The patch this nanobody covers on its target is built from three pieces: a helix near the start of the chain with the loop leading into it, a second short helix, and the loop and strand that follow. It mixes greasy side chains with charged ones, so a binder has to satisfy both. The target is the Veg protein from Lactobacillales, and the sequence may be one domain of it.

Target, Veg protein: MPSTIDKIKSELTDNKGMPVTITTQLGRKKAKQQKGILKEVYPSVFIVELNDDTFVDRVSYSYTDVLTENIKLEFGDESVVE
Starting nanobody: QVQLQESGGGLVQAGESLRLSCAASGGTLSKYDMGWFRQAPGKEREFVASIDWSSGSTYAMDFVKGRFTISRDNSKNTLYLQMNSLKPEDTAVYYCAAIRIYMSGRKLHVHAYWGQGTQVTVSS

Modelled complex:
């Protein structure tokens, strides 16, 4: 029943407030990892507060960014798998 | 293993219509959403519309709302995209995809099968 976008939104809502690692695709085999907190889940975007030394950046991402794997998400601070 | 083959692309003038087809073979689609994506030269691949295969529920992005209609034919294992009122900015390679979203451990996974794409070109 739920759309693909609704499935992503539901998973993010379940993890609201959690630490998150975002892997952003920058092009040909280039990726950047950033750590932050999943702060808000809105109808069309979600907001991550990224940790950047002395500054805290709030960045909005679209759900299509997740769907197309322009970004990849991993929740939690630990390296433990499952 | 699911294999997807798109067809129906071509060259059209602005305001005209095209219908894309995507034939699926080689596996079950029951765990997957089916969808259309597009990629214009020099741009990232973007989501267009999707349909939940089992329920038939659809979703389309605002930039195509009212112009494109996604549908399916269960008996032919085929996904369709009816594209009306085409604009030059709709020019792209259109990809069919079968997509499953799930959490495994702490990672959000996207598992997708992709077709090879069909070119749609809209001249002004």

Nobody measured binding here; the structures and the effects of every substitution came out of a structure prediction model. Numbering is sequential along each chain, not an antibody scheme.

In the starting model, the binder's D33 (CDR1) and Y59 (CDR2) sat over the first helix and its lead-in loop, with D33 paired to the target's K7. The framework residue F47 covered I5, T64 and L67. The long CDR3 did the rest: I99 lay against L67, M103 against E11 and F75, and V110 against E69, while R106 and L108 made backbone-to-backbone H-bonds with F75 and L73. That design was the first reference.

Following I to D at position 99 in CDR3, binding to the target was predicted to be reduced. I99 had rested against the target's L67, a greasy contact. The model gave no trustworthy placement for D99, so its new contacts are unknown. A likely reason is that a charged side chain is a poor partner for leucine. The reference stayed as it was.

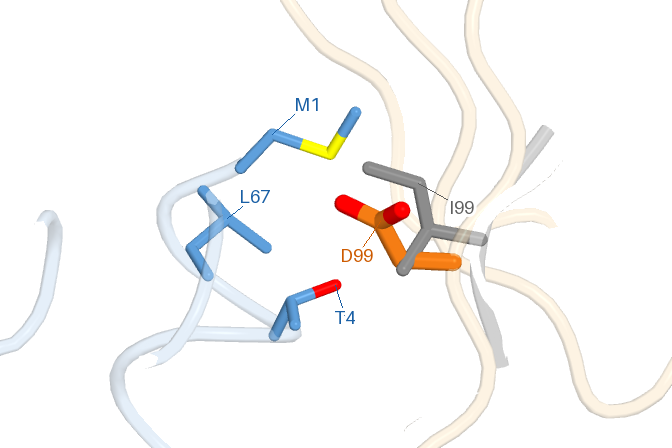
I99D in close-up, with the old side chain in gray, the new one in orange and the target's M1, T4 and L67 in blue. In every panel, a dashed line is a polar contact in that particular model; the text counts only contacts that most of the models share.

Introduce D to T at position 33 in CDR1 and what you got was a predicted decline in binding. D33 had H-bonded to T4, including its backbone, and formed a salt bridge with the target's K7. T33 could not be placed reliably, but threonine carries no charge, so the salt bridge could not survive, which probably hurt. The reference kept D33.

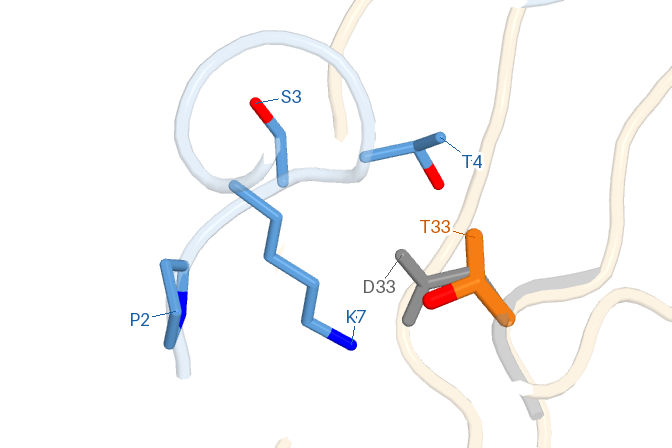
D33T, with the variant laid onto the earlier design's pose, near the target's P2, S3, T4 and K7.

With R to L at position 106 in CDR3, this binder was predicted to underperform the reference. R106 had lain over the target's F75 and G76 and shared a backbone-to-backbone H-bond with F75. The position of L106 was too uncertain to read. Leucine could in principle still cover a phenylalanine, so the contacts don't explain this loss. R106 was retained.

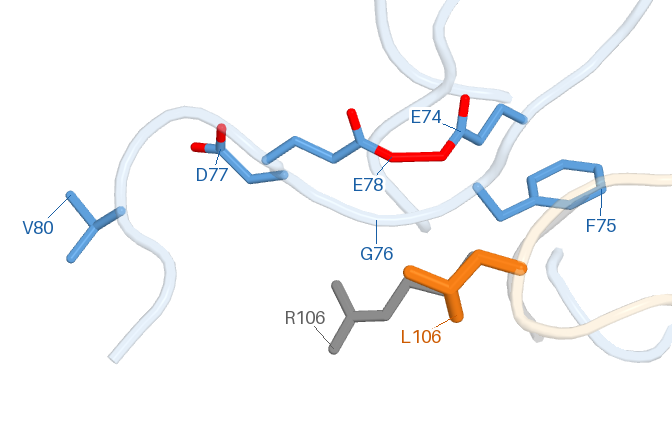
R106L in close-up, with the target's E74, F75, G76, D77, E78 and V80.

The next step evaluated two CDR3 substitutions together, R to E at position 100 and V to A at position 110. This binder was predicted to bind more weakly than the reference. R100 had held no steady contact with the target, while V110 had lain against E69. Neither new side chain was placed with confidence. Alanine offers less surface than valine, which may have contributed, but the pair can't be split. Neither was carried forward.

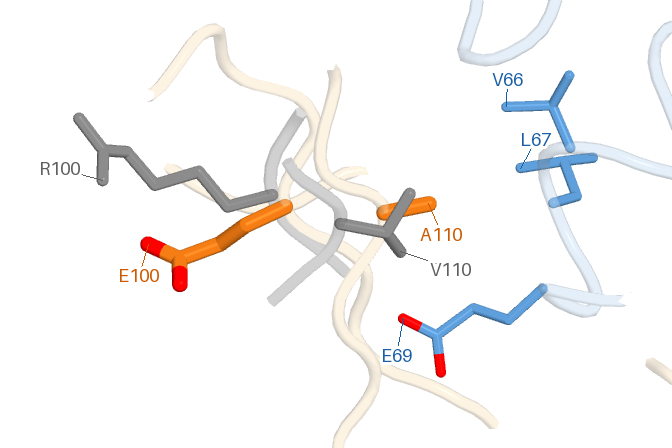
R100E and V110A in close-up, with the target's V66, L67 and E69.

As far as binding the target goes, L to K at position 108 in CDR3 was predicted to be detrimental. L108 had sat against E11 and L73, with a backbone-to-backbone H-bond to L73. No dependable position came out for K108. E11 might have welcomed a positive charge, but L73 is greasy, and trading leucine for a charged side chain there was probably the cost. L108 stayed.

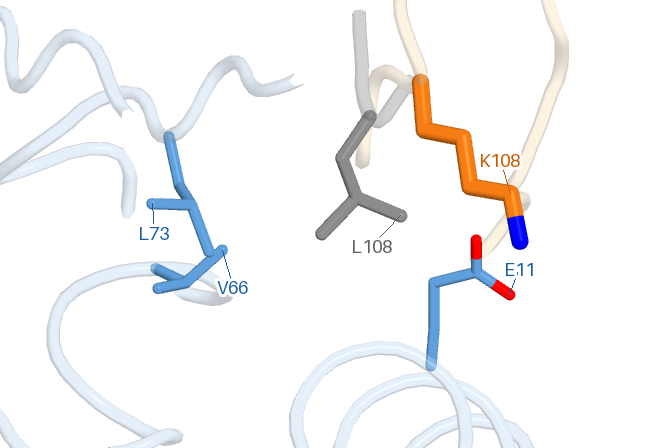
L108K in close-up, with the target's E11, V66 and L73.

The binder was changed by S to K at position 104 and V to A at position 110, both in CDR3. What followed for binding was a predicted impairment. S104 had made no steady contact with the target; V110 was the one touching E69. Neither replacement could be located confidently. The smaller alanine may again have given up surface, though nothing here separates it from the new lysine. The reference didn't move.

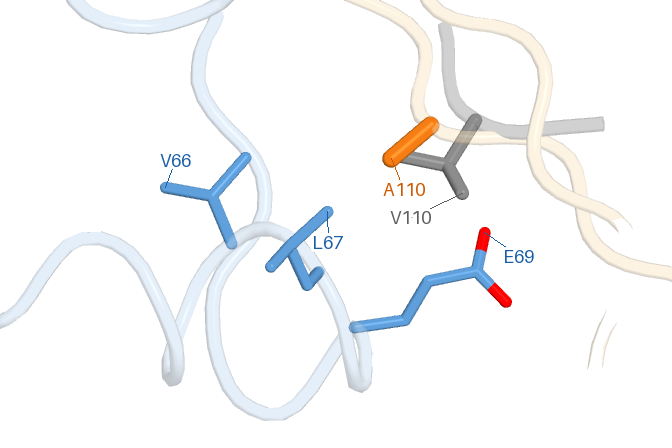
The V110A part of the S104K and V110A pair in close-up, with the target's V66, L67 and E69.

Following R to A at position 106, binding to the target was predicted to be reduced. The arginine's contacts with F75 and G76 were the ones at stake, along with the backbone H-bond to F75. A106 had no reliable placement, so whether that H-bond held is unknown, and the contacts leave the result unexplained. R106 remained in the reference.

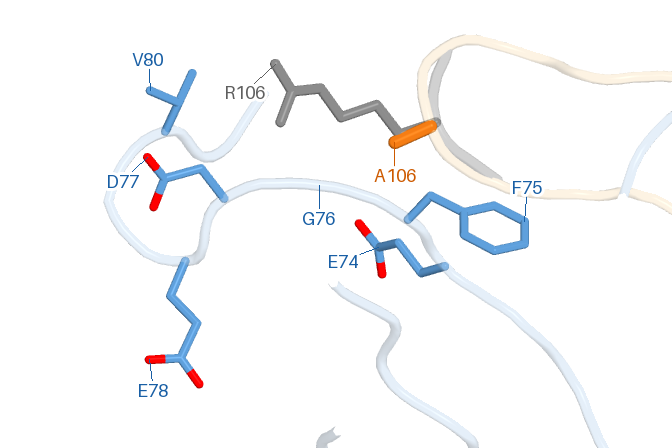
R106A in close-up, with the target's E74, F75, G76, D77, E78 and V80.

Introduce V to F at position 110, this time alone, and what you got was a predicted decline in binding. V110 had been a modest side chain lying against the target's E69. The model could not settle where F110 goes. The simplest guess is size: a bulky aromatic ring may not fit where valine did. V110 was kept.

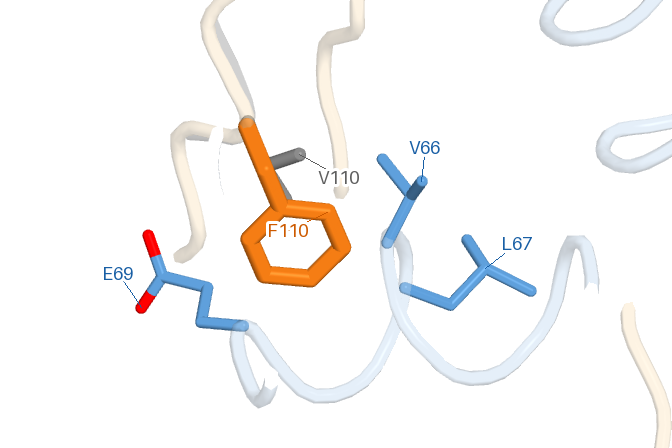
V110F in close-up, with the target's V66, L67 and E69.

Carrying D to V at position 52 and S to I at position 57, both in CDR2, this binder was predicted to outperform the reference. D52 had only skimmed the target's M1 and P2, and S57 only M1. Now V52 rested against S3 and K7, and I57 against M1 and S3. Nearby, S50 gained an H-bond and contact with T4, while some CDR3 contacts were lost, including L108's packing against L73. Larger nonpolar side chains probably gave this edge more to hold, but the two can't be credited separately. Both entered the new reference.

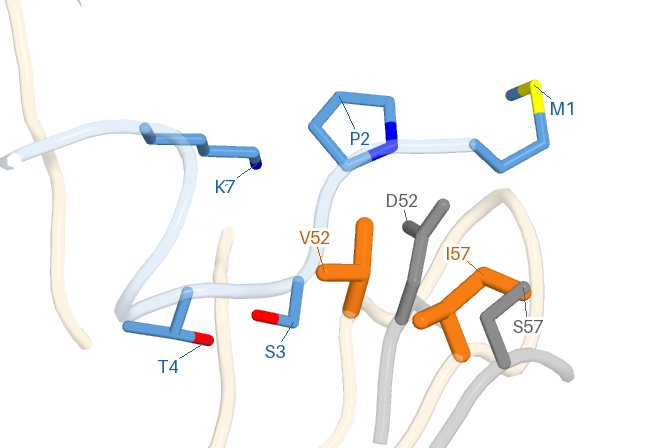
D52V and S57I in close-up, with the target's M1, P2, S3, T4 and K7.

The next step evaluated R to G at position 106, on top of those two changes. This binder was predicted to bind much more strongly than the reference. The arginine's side-chain contact with F75 disappeared, yet the backbone-to-backbone H-bond with F75 stayed. Elsewhere L108 regained its contact with L73, and the side chain of H111 H-bonded to the backbone of L67 and touched E69. Glycine, with no side chain and a freer backbone, may let the loop settle better. G106 became part of the reference.

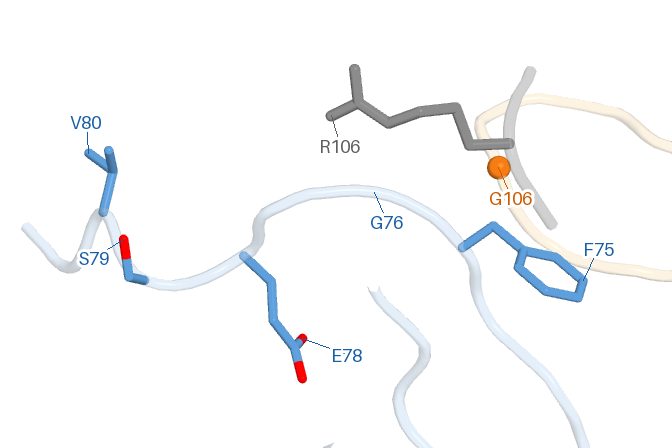
R106G in close-up, with the target's F75, G76, E78, S79 and V80.

As far as binding the target goes, S to K at position 50 in CDR2 was predicted to be strongly detrimental. S50 had made an H-bond to the target's T4 and sat against it. K50 could not be placed with any assurance. Lysine is much longer than serine, and probably too large for a spot this close to T4. The reference kept S50.

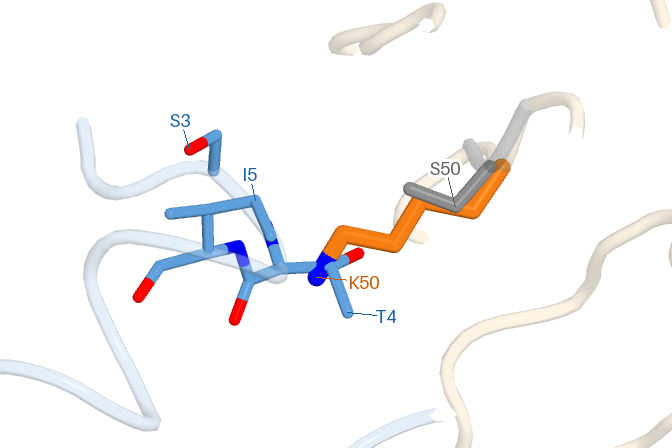
S50K, with the variant laid onto the earlier design's pose, near the target's S3, T4 and I5.

The binder was changed by D to G at position 33. What followed for binding was a large predicted impairment. D33 had been H-bonded to T4 and in a salt bridge with K7. In the variant's model the whole binder sat differently, leaving G33 with only glancing proximity to the target's M18, P19 and G76. Glycine has no charge to offer K7, so losing that anchor is a reasonable explanation. D33 stayed.

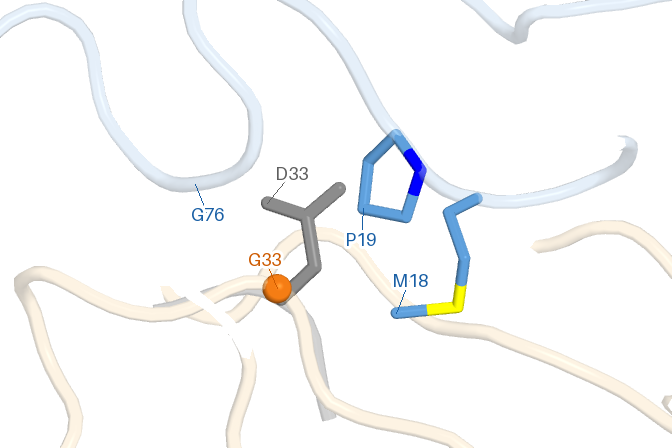
D33G, with the old binder laid onto the new pose, near the target's M18, P19 and G76.

Following M to I at position 103 and H to T at position 111, both in CDR3, binding to the target was predicted to be greatly reduced. M103 had touched E11 and F75; I103 kept only E11. H111 had H-bonded to the backbone of L67 and lain against E69; T111 just grazed E69. A few contacts appeared elsewhere, such as K107 with E74. The shorter side chains probably reached less of the target, but the blame can't be divided. Neither was adopted.

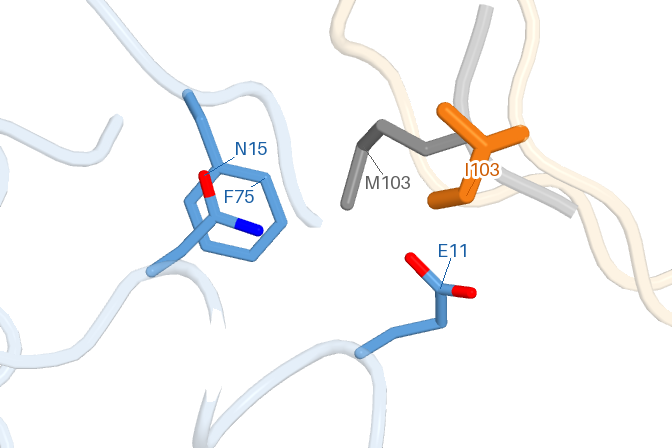
The M103I part of the M103I and H111T pair in close-up, with the target's E11, N15 and F75.

Introduce G to V at position 106 and what you got was a large predicted decline in binding. V106 kept the backbone-to-backbone H-bond with F75 and even added side-chain contact with it, so the contact list alone doesn't account for the drop. Valine's branched side chain does restrict the backbone, which may be what the loop could not accept. G106 was retained.

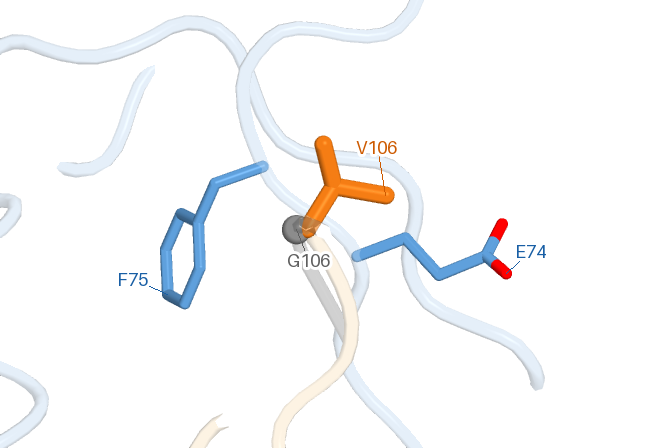
G106V in close-up, with the target's E74 and F75.

Carrying A to K at position 112, near the end of CDR3, this binder was predicted to outperform the reference. A112 had made no steady contact. The side chain of K112 H-bonded to the backbone of L67 and formed a salt bridge with E69. V110 also gained contact with V66, while H111 lost its H-bond to L67 and the framework's F37 and F47 each gave up a contact. Opposite charges meeting at E69 are the likely benefit. K112 joined the reference.

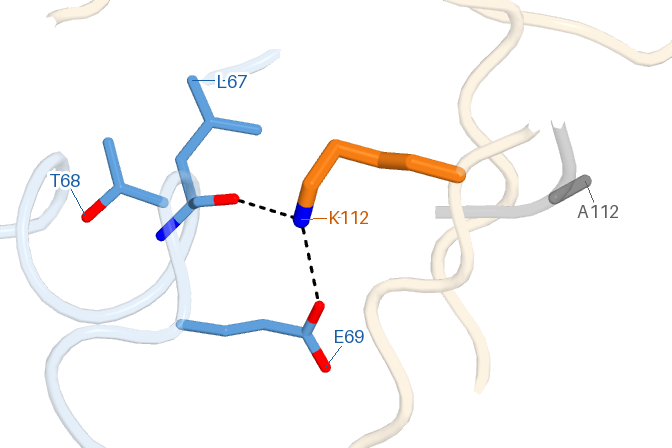
A112K, with the old binder laid onto the new pose, near the target's L67, T68 and E69.

The next step evaluated V to I at position 110. This binder was predicted to bind about as strongly as the reference. V110 was now touching V66, L67 and E69, and I110 kept all three while adding I8. Isoleucine is only slightly larger and just as nonpolar, so a near-tie is plausible. With no predicted gain, V110 stayed.

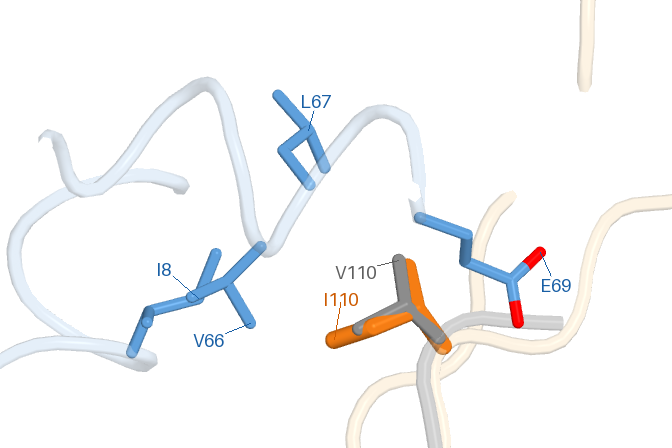
V110I in close-up, with the target's I8, V66, L67 and E69.

As far as binding the target goes, S to N at position 50 was predicted to be detrimental. N50 kept both the H-bond to T4 and the contact with it, so the listed contacts don't explain the loss. Asparagine is bulkier than serine, and the extra size may be unwelcome. The reference held on to S50.

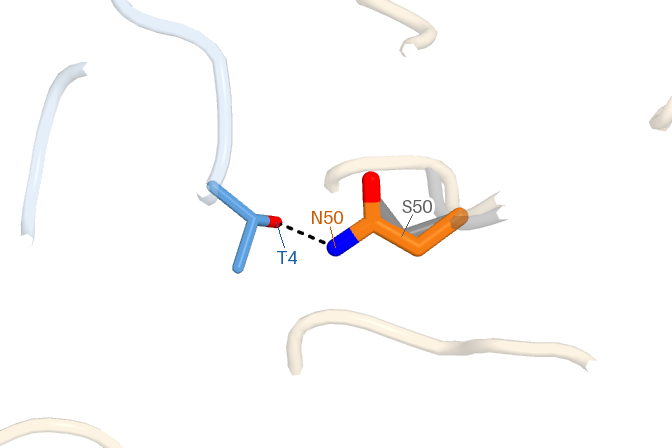
S50N in close-up, with the target's T4.

The best design overall was therefore the starting nanobody plus D52V, S57I, R106G and A112K, with binding predicted to be far stronger than at the start.

Best design: QVQLQESGGGLVQAGESLRLSCAASGGTLSKYDMGWFRQAPGKEREFVASIVWSSGITYAMDFVKGRFTISRDNSKNTLYLQMNSLKPEDTAVYYCAAIRIYMSGGKLHVHKYWGQGTQVTVSS

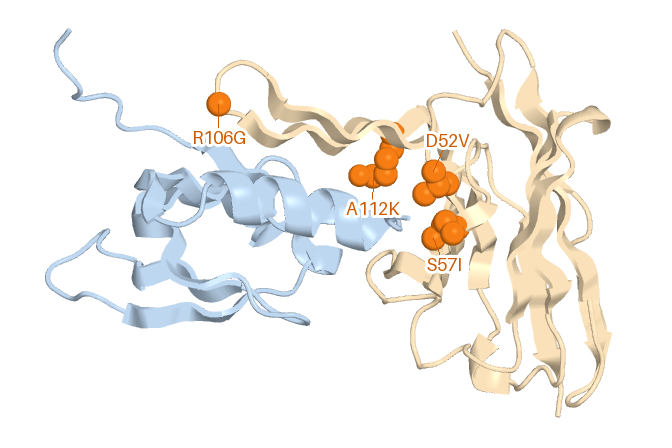
The whole final complex, with the target in pale blue, the binder in pale orange and the side chains that differ from the start as orange spheres.

So what does this target want from a binder, going by what the predictions favor? At position 33, an acid facing the target's K7; both uncharged replacements lost. At 50, a small polar side chain beside T4, not lysine or asparagine. At 52 and 57, nonpolar side chains along M1, S3 and K7, though these were only tried as a pair.

In CDR3, keep 99 and 108 greasy, against L67 and near L73, and avoid putting charge there. At 106, glycine was favored: leucine and alanine lost to arginine in the original design, and valine lost badly to glycine later. At 110, valine or isoleucine suits V66 and L67; phenylalanine looked too big, and alanine was never tested alone. At 112, a lysine can pair with E69.

M103 and H111 are worth keeping, with less certainty, because they were only changed together. Positions 100 and 104 remain open, since each was only altered alongside V110A.